Researcher: The target is a DUF2513 domain-containing protein from Ignavibacteriota, possibly a single domain of it: MKRDYDLIRFILIDVEADVDEWSDAVNQQAKAEYDVINGHVELLVDHGELKYPTDNKGQYDVLIDGTWIPSLCKLTMEGHDLLGNIRNPSIFKKIKQKVENIGGQVSLEIFKTVAAETFKSAVGIS

The starting nanobody, numbered sequentially along its chain, is: QVQLQESGGGLVQAGGSLRLSCAVSGITVSNYVMYWYRQAPGKQRELVAIIRKKGTIKYADSAKGRFTISRDNTKNTVYLQMDNLKPEDTAVYYCNALNPDAAYWGQGTQVTVSS

The two are predicted to dock like this:
Amino acid sequence: MKRDYDLIRFILIDVEADVDEWSDAVNQQAKAEYDVINGHVELLVDHGELKYPTDNKGQYDVLIDGTWIPSLCKLTMEGHDLLGNIRNPSIFKKIKQKVENIGGQVSLEIFKTVAAETFKSAVGIS
Amino acid sequence: QVQLQESGGGLVQAGGSLRLSCAVSGITVSNYVMYWYRQAPGKQRELVAIIRKKGTIKYADSAKGRFTISRDNTKNTVYLQMDNLKPEDTAVYYCNALNPDAAYWGQGTQVTVSS
């Protein structure tokens, strides 16, 4: 699955808001394809930015209605930190430009590093 | 100390109605996604209806137009109004509360619809 960092940003915003349904921003970015949305949620859970319910065996395939919704997700500390760095649209644009200069498709870990450094530079923190 | 207690099941003639209740203690229902699901003997458990934290409601195709989920936050209770019942609705009905941290299950209430 190709990572979409615009979609990741919109997902984190919706989860923080604890809304019942994915926003228009999420649905438009994913072209209302639930497999795309679910794949990015699972990526974020697997990487530790989101938490959602797992079965008794610790597996995260407990999907009661076959879809993930924002209110079944929770931001972890890592998720809050990432969102804090990427929420501002102007800073996020700079982050995306730097990622494009590296080659466009970076791991989430590299993306988070670029995001943190760009945010610190933008707000005057060394 | 969390308890979900279903009630309101029973025997009813086809075409009749029942109202199920899920009385909840130990948690606040509006902080959870609340589900009704059912299980007939020898079959897999299936979703019936959902009421989400902000009040968004969803139904399975088999329930649309016949069943109504609702929530009374002052009584900390979730309801399933079942109208125009059919023999294929015969099952044990369960309520379930789910959020990122926890899942809670009721004991179930039997609904039997005679033809």

Modeller: All structures and binding effects here are computed predictions, not experimental measurements.

Researcher: The first step changes the binder's asparagine 99 to methionine. Asn99, in CDR3, only grazes the target's Pro53 and Leu72. What happens?

Modeller: The modelled interaction gets much weaker, with no reliable binding pose. Such light contacts don't explain this, so Asn99 may help shape its loop.

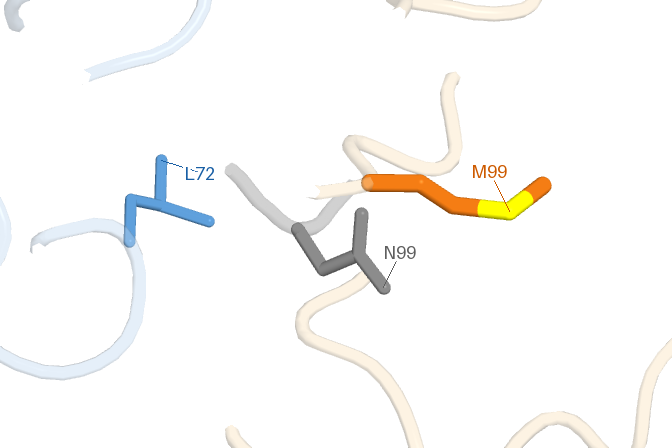
Asparagine 99 to methionine near target Leu72, with the old side chain gray, the new one orange and target residues blue. Each close-up shows one of several predicted models, with close polar atoms joined by dashes; the text follows the consensus of the predictions, so the two can differ.

Researcher: What about asparagine 99 to threonine, a small polar residue at the same spot?

Modeller: That too is predicted to destabilize the complex severely, leaving the pose uncertain. Polarity alone seems insufficient, and asparagine's particular geometry may matter.

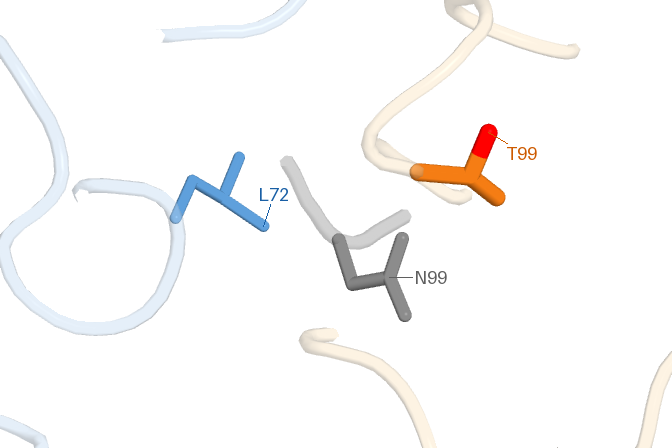
Asparagine 99 to threonine, with target Leu72.

Researcher: Also in CDR3, aspartate 101 to tryptophan? Asp101 forms salt bridges with the target's Lys51 and Lys74.

Modeller: The swap is expected to reduce affinity. Tryptophan rests against Lys74, but both bridges are gone, and packing probably cannot replace a negative charge between two lysines.

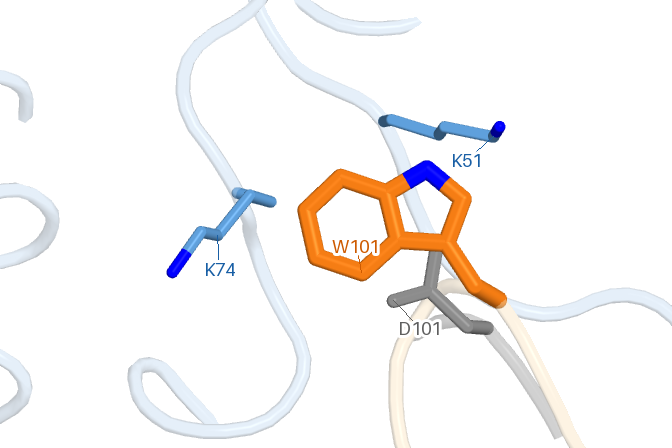
Aspartate 101 to tryptophan, with target Lys51 and Lys74.

Researcher: In CDR2, the backbone of Gly55 hydrogen-bonds to the target's Asp20. How does glycine 55 to aspartate fare?

Modeller: Predicted affinity is essentially unchanged, and the starting design remains the parent. The backbone bond survives, and the binder's Lys54 adds hydrogen bonds to the backbone of target Ala17 and Asp18. A contact made through the main chain can plausibly tolerate a new side chain.

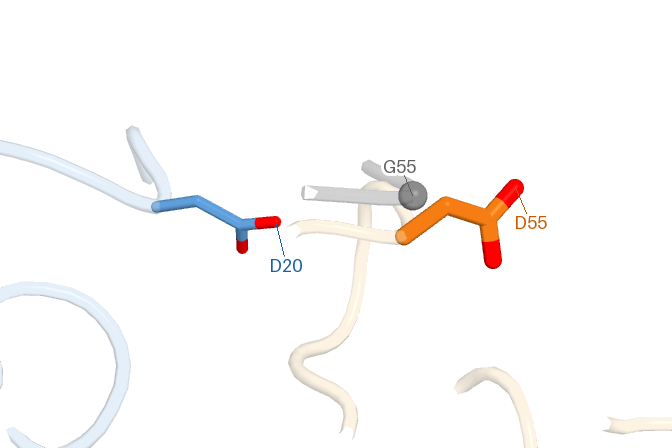
Glycine 55 to aspartate, with target Asp20.

Researcher: And lysine 53 to asparagine? This CDR2 lysine makes a salt bridge with the target's Asp18, bonds to Asp20 through its own backbone, and both lies against Ser71 and hydrogen-bonds to that residue's backbone.

Modeller: A large loss of affinity is expected, and no convincing pose emerges. Short, neutral asparagine probably lacks the reach and charge to link Asp18 with Ser71.

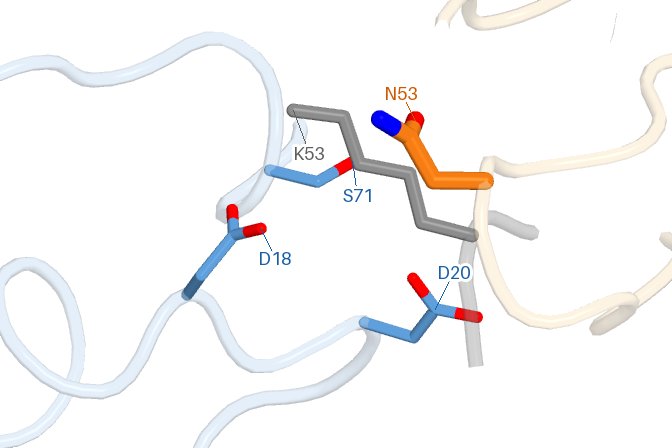
Lysine 53 to asparagine, with target Asp18, Asp20 and Ser71.

Researcher: Next door is arginine 52 to aspartate. Arg52 pairs with the target's Asp65, hydrogen-bonds to the backbone of Asp20, and presses against Asp20 and Ile69.

Modeller: This is predicted to destabilize the complex greatly, and the binder cannot be placed with confidence. The swap likely puts a negative charge among target acids while withdrawing bulk from Ile69.

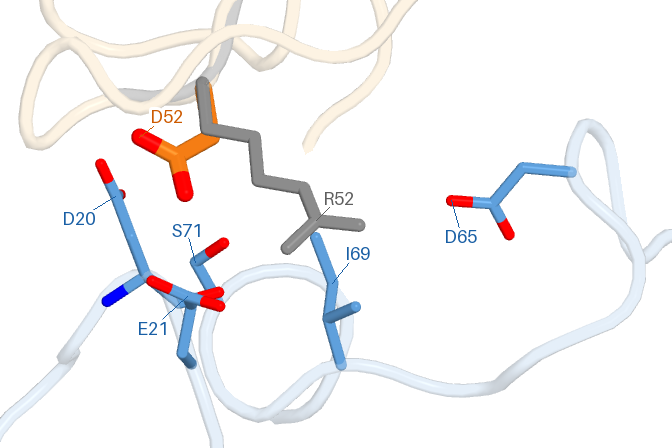
Arginine 52 to aspartate, laid onto the parent's pose, with target Asp20, Glu21, Asp65, Ile69 and Ser71.

Researcher: Now two swaps together: valine 33 to aspartate and lysine 53 to phenylalanine. Val33, in CDR1, sits against the target's Leu72, and Lys53 contacts Asp18, Asp20 and Ser71.

Modeller: The modelled interaction gets far weaker, without a dependable pose. A charge beside Leu72 or the loss of the Asp18 bridge could each be costly, and this step cannot separate them.

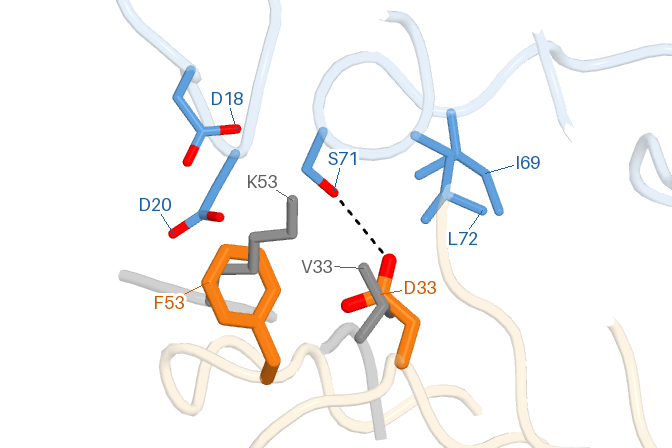
Valine 33 to aspartate and lysine 53 to phenylalanine, with target Asp18, Asp20, Ile69, Ser71 and Leu72.

Researcher: What about leucine 98 to alanine with aspartate 101 to arginine? Leu98, in CDR3, lies against the target's Pro53 and Leu72, while Asp101 pairs with Lys51 and Lys74.

Modeller: Together they are expected to reduce affinity sharply, and the pose is unresolved. Arginine may be repelled by the lysines, and alanine offers less packing surface, but their shares are unknown.

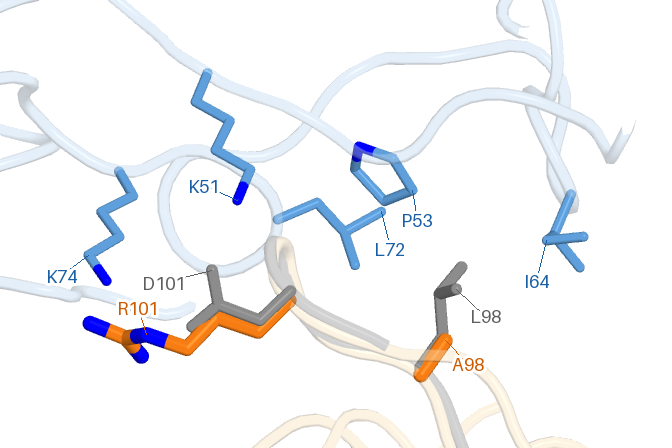
Leucine 98 to alanine and aspartate 101 to arginine, laid onto the parent's pose, with target Lys51, Pro53, Ile64, Leu72 and Lys74.

Researcher: Then arginine 52 to phenylalanine, replacing the side chain that touches the target's Asp20, Asp65 and Ile69?

Modeller: The modelled interaction gets stronger, and this becomes the parent. The ring packs against target Asp20, Ile64 and Ile69, while the binder's Tyr35 and Asn96 now meet target Tyr60. Covering the isoleucines apparently outweighs the lost salt bridge and hydrogen bond. With the aspartate result, this suggests the site favors hydrophobic bulk and needs no positive charge.

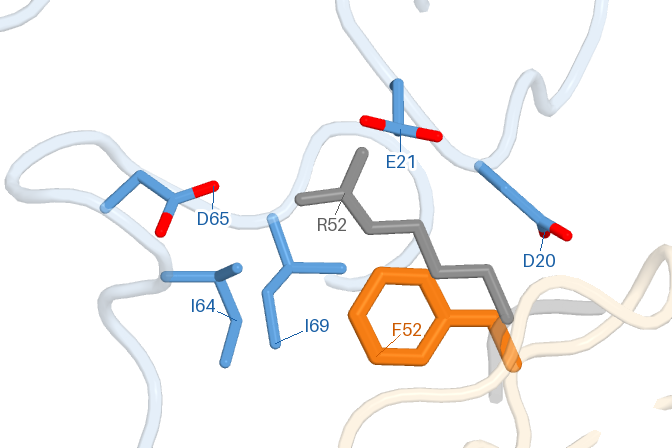
Arginine 52 to phenylalanine, with target Asp20, Glu21, Ile64, Asp65 and Ile69.

Researcher: On that parent, asparagine 99 to histidine? Asn99 still just brushes the target's Pro53 and Leu72.

Modeller: It is predicted to destabilize the complex. Histidine makes the same faint contacts, but the binder's Tyr35, Asn96 and Leu98 lose target Tyr60, and Leu98 picks up Asp61. These shifts fit the idea that Asn99 positions its neighbors.

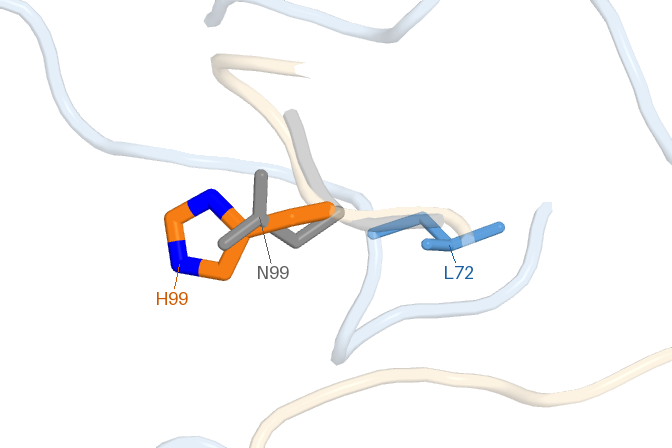
Asparagine 99 to histidine, with target Leu72.

Researcher: The next step pairs leucine 98 to threonine with alanine 102 to glycine, both in CDR3. Leu98 touches the target's Pro53, Tyr60 and Leu72, and Ala102 has no lasting contact.

Modeller: The pair is expected to enhance affinity, so both swaps join the parent. Thr98 keeps Pro53 and Leu72, and Gly102 skims Pro53. Yet the Tyr60 contacts disappear, as does the bridge from binder Asp101 to target Lys74, so contacts don't account for the gain. The loop may settle more comfortably, but neither swap can be credited alone.

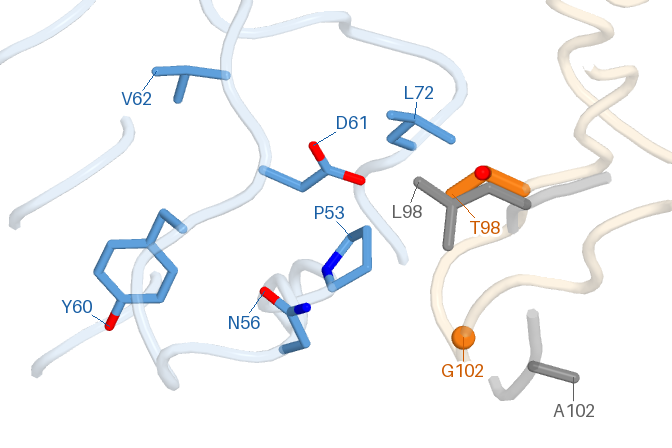
Leucine 98 to threonine and alanine 102 to glycine, with target Pro53, Asn56, Tyr60, Asp61, Val62 and Leu72.

Researcher: What does proline 100 to leucine do? This CDR3 proline nestles against the target's Leu72, Cys73 and Lys74.

Modeller: Expected affinity falls steeply. Leucine instead meets target Lys51, Tyr52, Pro53 and Lys74. The binder's Ile50 gains target Ile64, but Thr98 loses Pro53 and Asp101 loses its bridge to Lys51. Proline's rigid ring probably holds the loop in register.

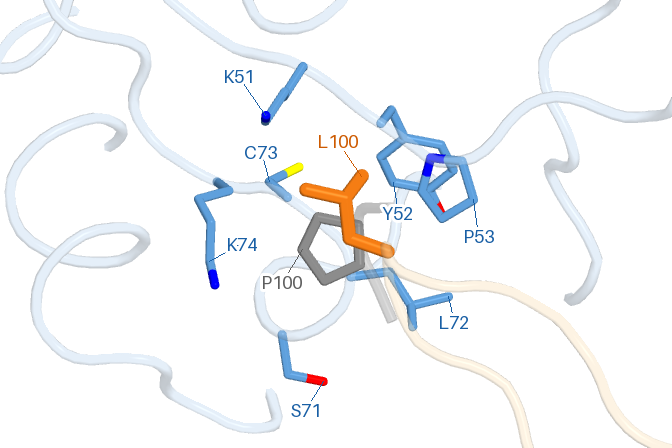
Proline 100 to leucine, with target Lys51, Tyr52, Pro53, Ser71, Leu72, Cys73 and Lys74.

Researcher: And valine 33 to glutamate, where the binder rests on the target's Leu72?

Modeller: The modelled interaction gets much weaker. Glutamate keeps Leu72 and hydrogen-bonds to Ser71, but brings its charge close to the target's Asp20. The binder's Lys54 gains a bond to the Asp18 backbone, while Pro100 loses Cys73. Repulsion likely outweighs the added bonds.

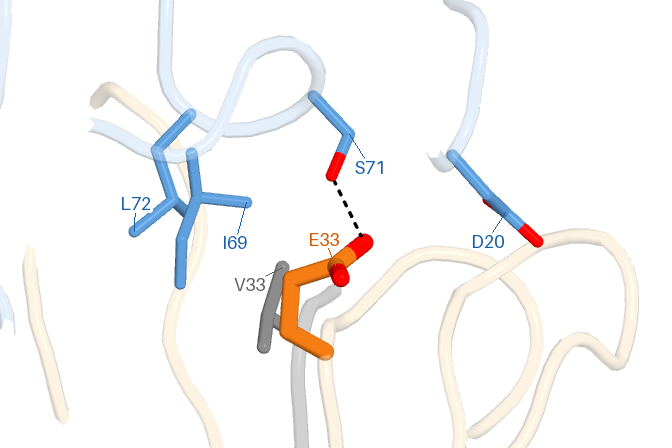
Valine 33 to glutamate, with target Asp20, Ile69, Ser71 and Leu72.

Researcher: How about lysine 54 to isoleucine in CDR2? Lys54 lies along the target's Asp18 and Asp20, and its backbone bonds to Asp20.

Modeller: This is expected to reduce affinity. Isoleucine preserves both Asp20 contacts but no longer reaches Asp18. A long, positive side chain presumably suits this acidic loop better.

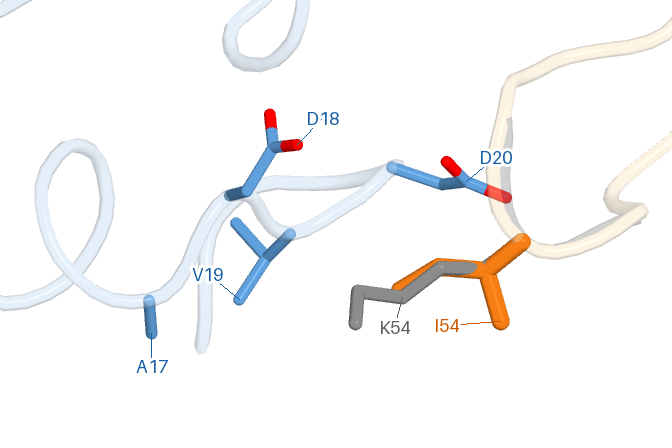
Lysine 54 to isoleucine, with target Ala17, Asp18, Val19 and Asp20.

Researcher: Next, tyrosine 35 to phenylalanine in CDR1. Tyr35 makes only glancing contact with the target's Ile69 and Leu72.

Modeller: The swap is predicted to stabilize the complex and is carried forward. Phe35 now packs against Ile69. Removing the hydroxyl probably lets the ring sit more easily on that nonpolar surface.

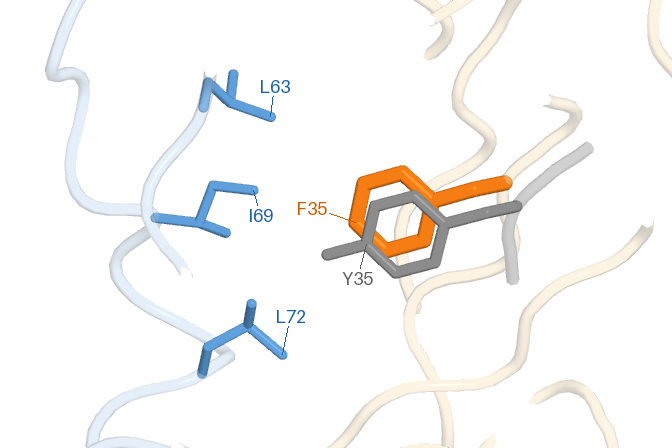
Tyrosine 35 to phenylalanine, with target Leu63, Ile69 and Leu72.

Researcher: What about valine 33 to tyrosine, again opposite the target's Leu72?

Modeller: The modelled interaction gets far weaker, and no trustworthy pose remains. The ring may be too large. Alongside the acidic variants, this points to a site suited to something small and nonpolar.

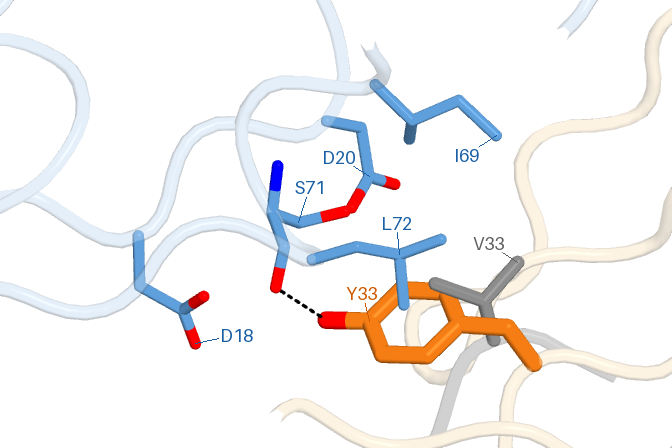
Valine 33 to tyrosine, with target Asp18, Asp20, Ile69, Ser71 and Leu72.

Researcher: And phenylalanine 52 to leucine with threonine 98 to alanine? Phe52 now touches the target's Asp20 and Ile69, and Thr98 touches Pro53 and Leu72.

Modeller: They are predicted to destabilize the complex. Leu52 keeps both partners, but Ala98 trades its pair for target Tyr60, and binder Phe35 loses Ile69. Elsewhere, the binder's Ile50 meets Ile64, Asn96 bonds to Tyr60, and Asp101 regains Lys74. The smaller side chains may fit the hydrophobic surface less well, though neither is tested alone.

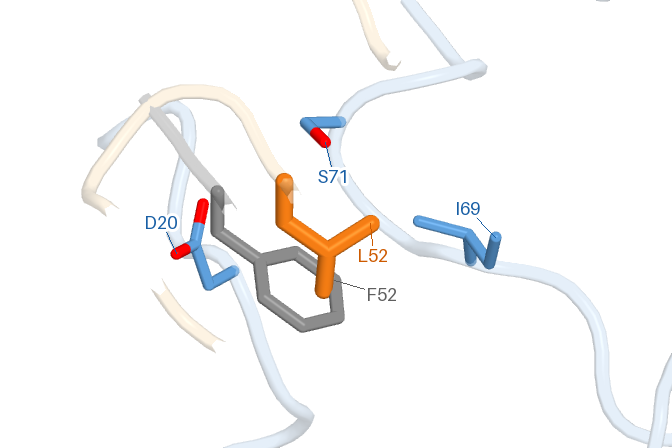
Phenylalanine 52 to leucine, with target Asp20, Ile69 and Ser71.

Researcher: Which design comes out best overall?

Modeller: The one combining tyrosine 35 to phenylalanine, arginine 52 to phenylalanine, leucine 98 to threonine and alanine 102 to glycine. Its modelled interaction is far stronger than the starting design's, and its interface is confidently predicted.

Its sequence is: QVQLQESGGGLVQAGGSLRLSCAVSGITVSNYVMFWYRQAPGKQRELVAIIFKKGTIKYADSAKGRFTISRDNTKNTVYLQMDNLKPEDTAVYYCNATNPDGAYWGQGTQVTVSS

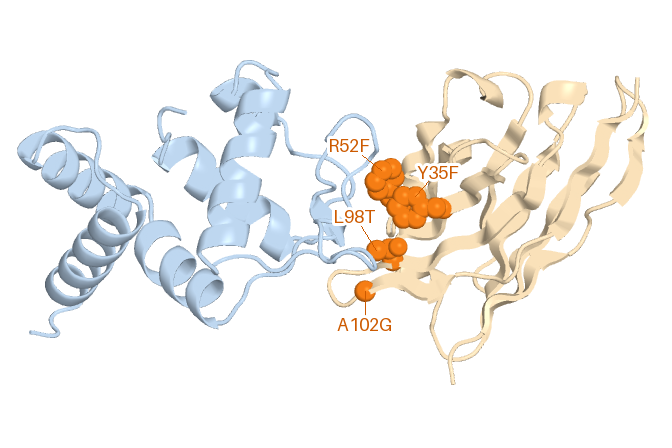
The final complex, with the target pale blue, the binder pale orange and side chains that differ from the start as orange spheres.

Researcher: So what does this target want from a binder?

Modeller: The predictions favor a CDR2 that grips the target's acidic loop. The backbone of binder residues 53 to 56 bonds to Asp20, as does the Thr56 side chain. Lys53 pairs with Asp18 and Lys58 with Glu21, and position 54 also prefers lysine to isoleucine.

Beside that, they favor nonpolar cover: binder Phe35 and Phe52 on target Ile69, Ile50 on Leu63, and a compact Val33 on Leu72. In CDR3, they favor Thr98 together with Gly102, Asn99 and Pro100 apparently to shape the loop, and an acidic Asp101 facing target Lys51.

They argue against negative charge at binder positions 33 and 52, a large ring at 33, and replacing Lys53, Asn99, Pro100 or Asp101. Extra contacts alone are a poor guide, since several variants gain some and still lose predicted affinity.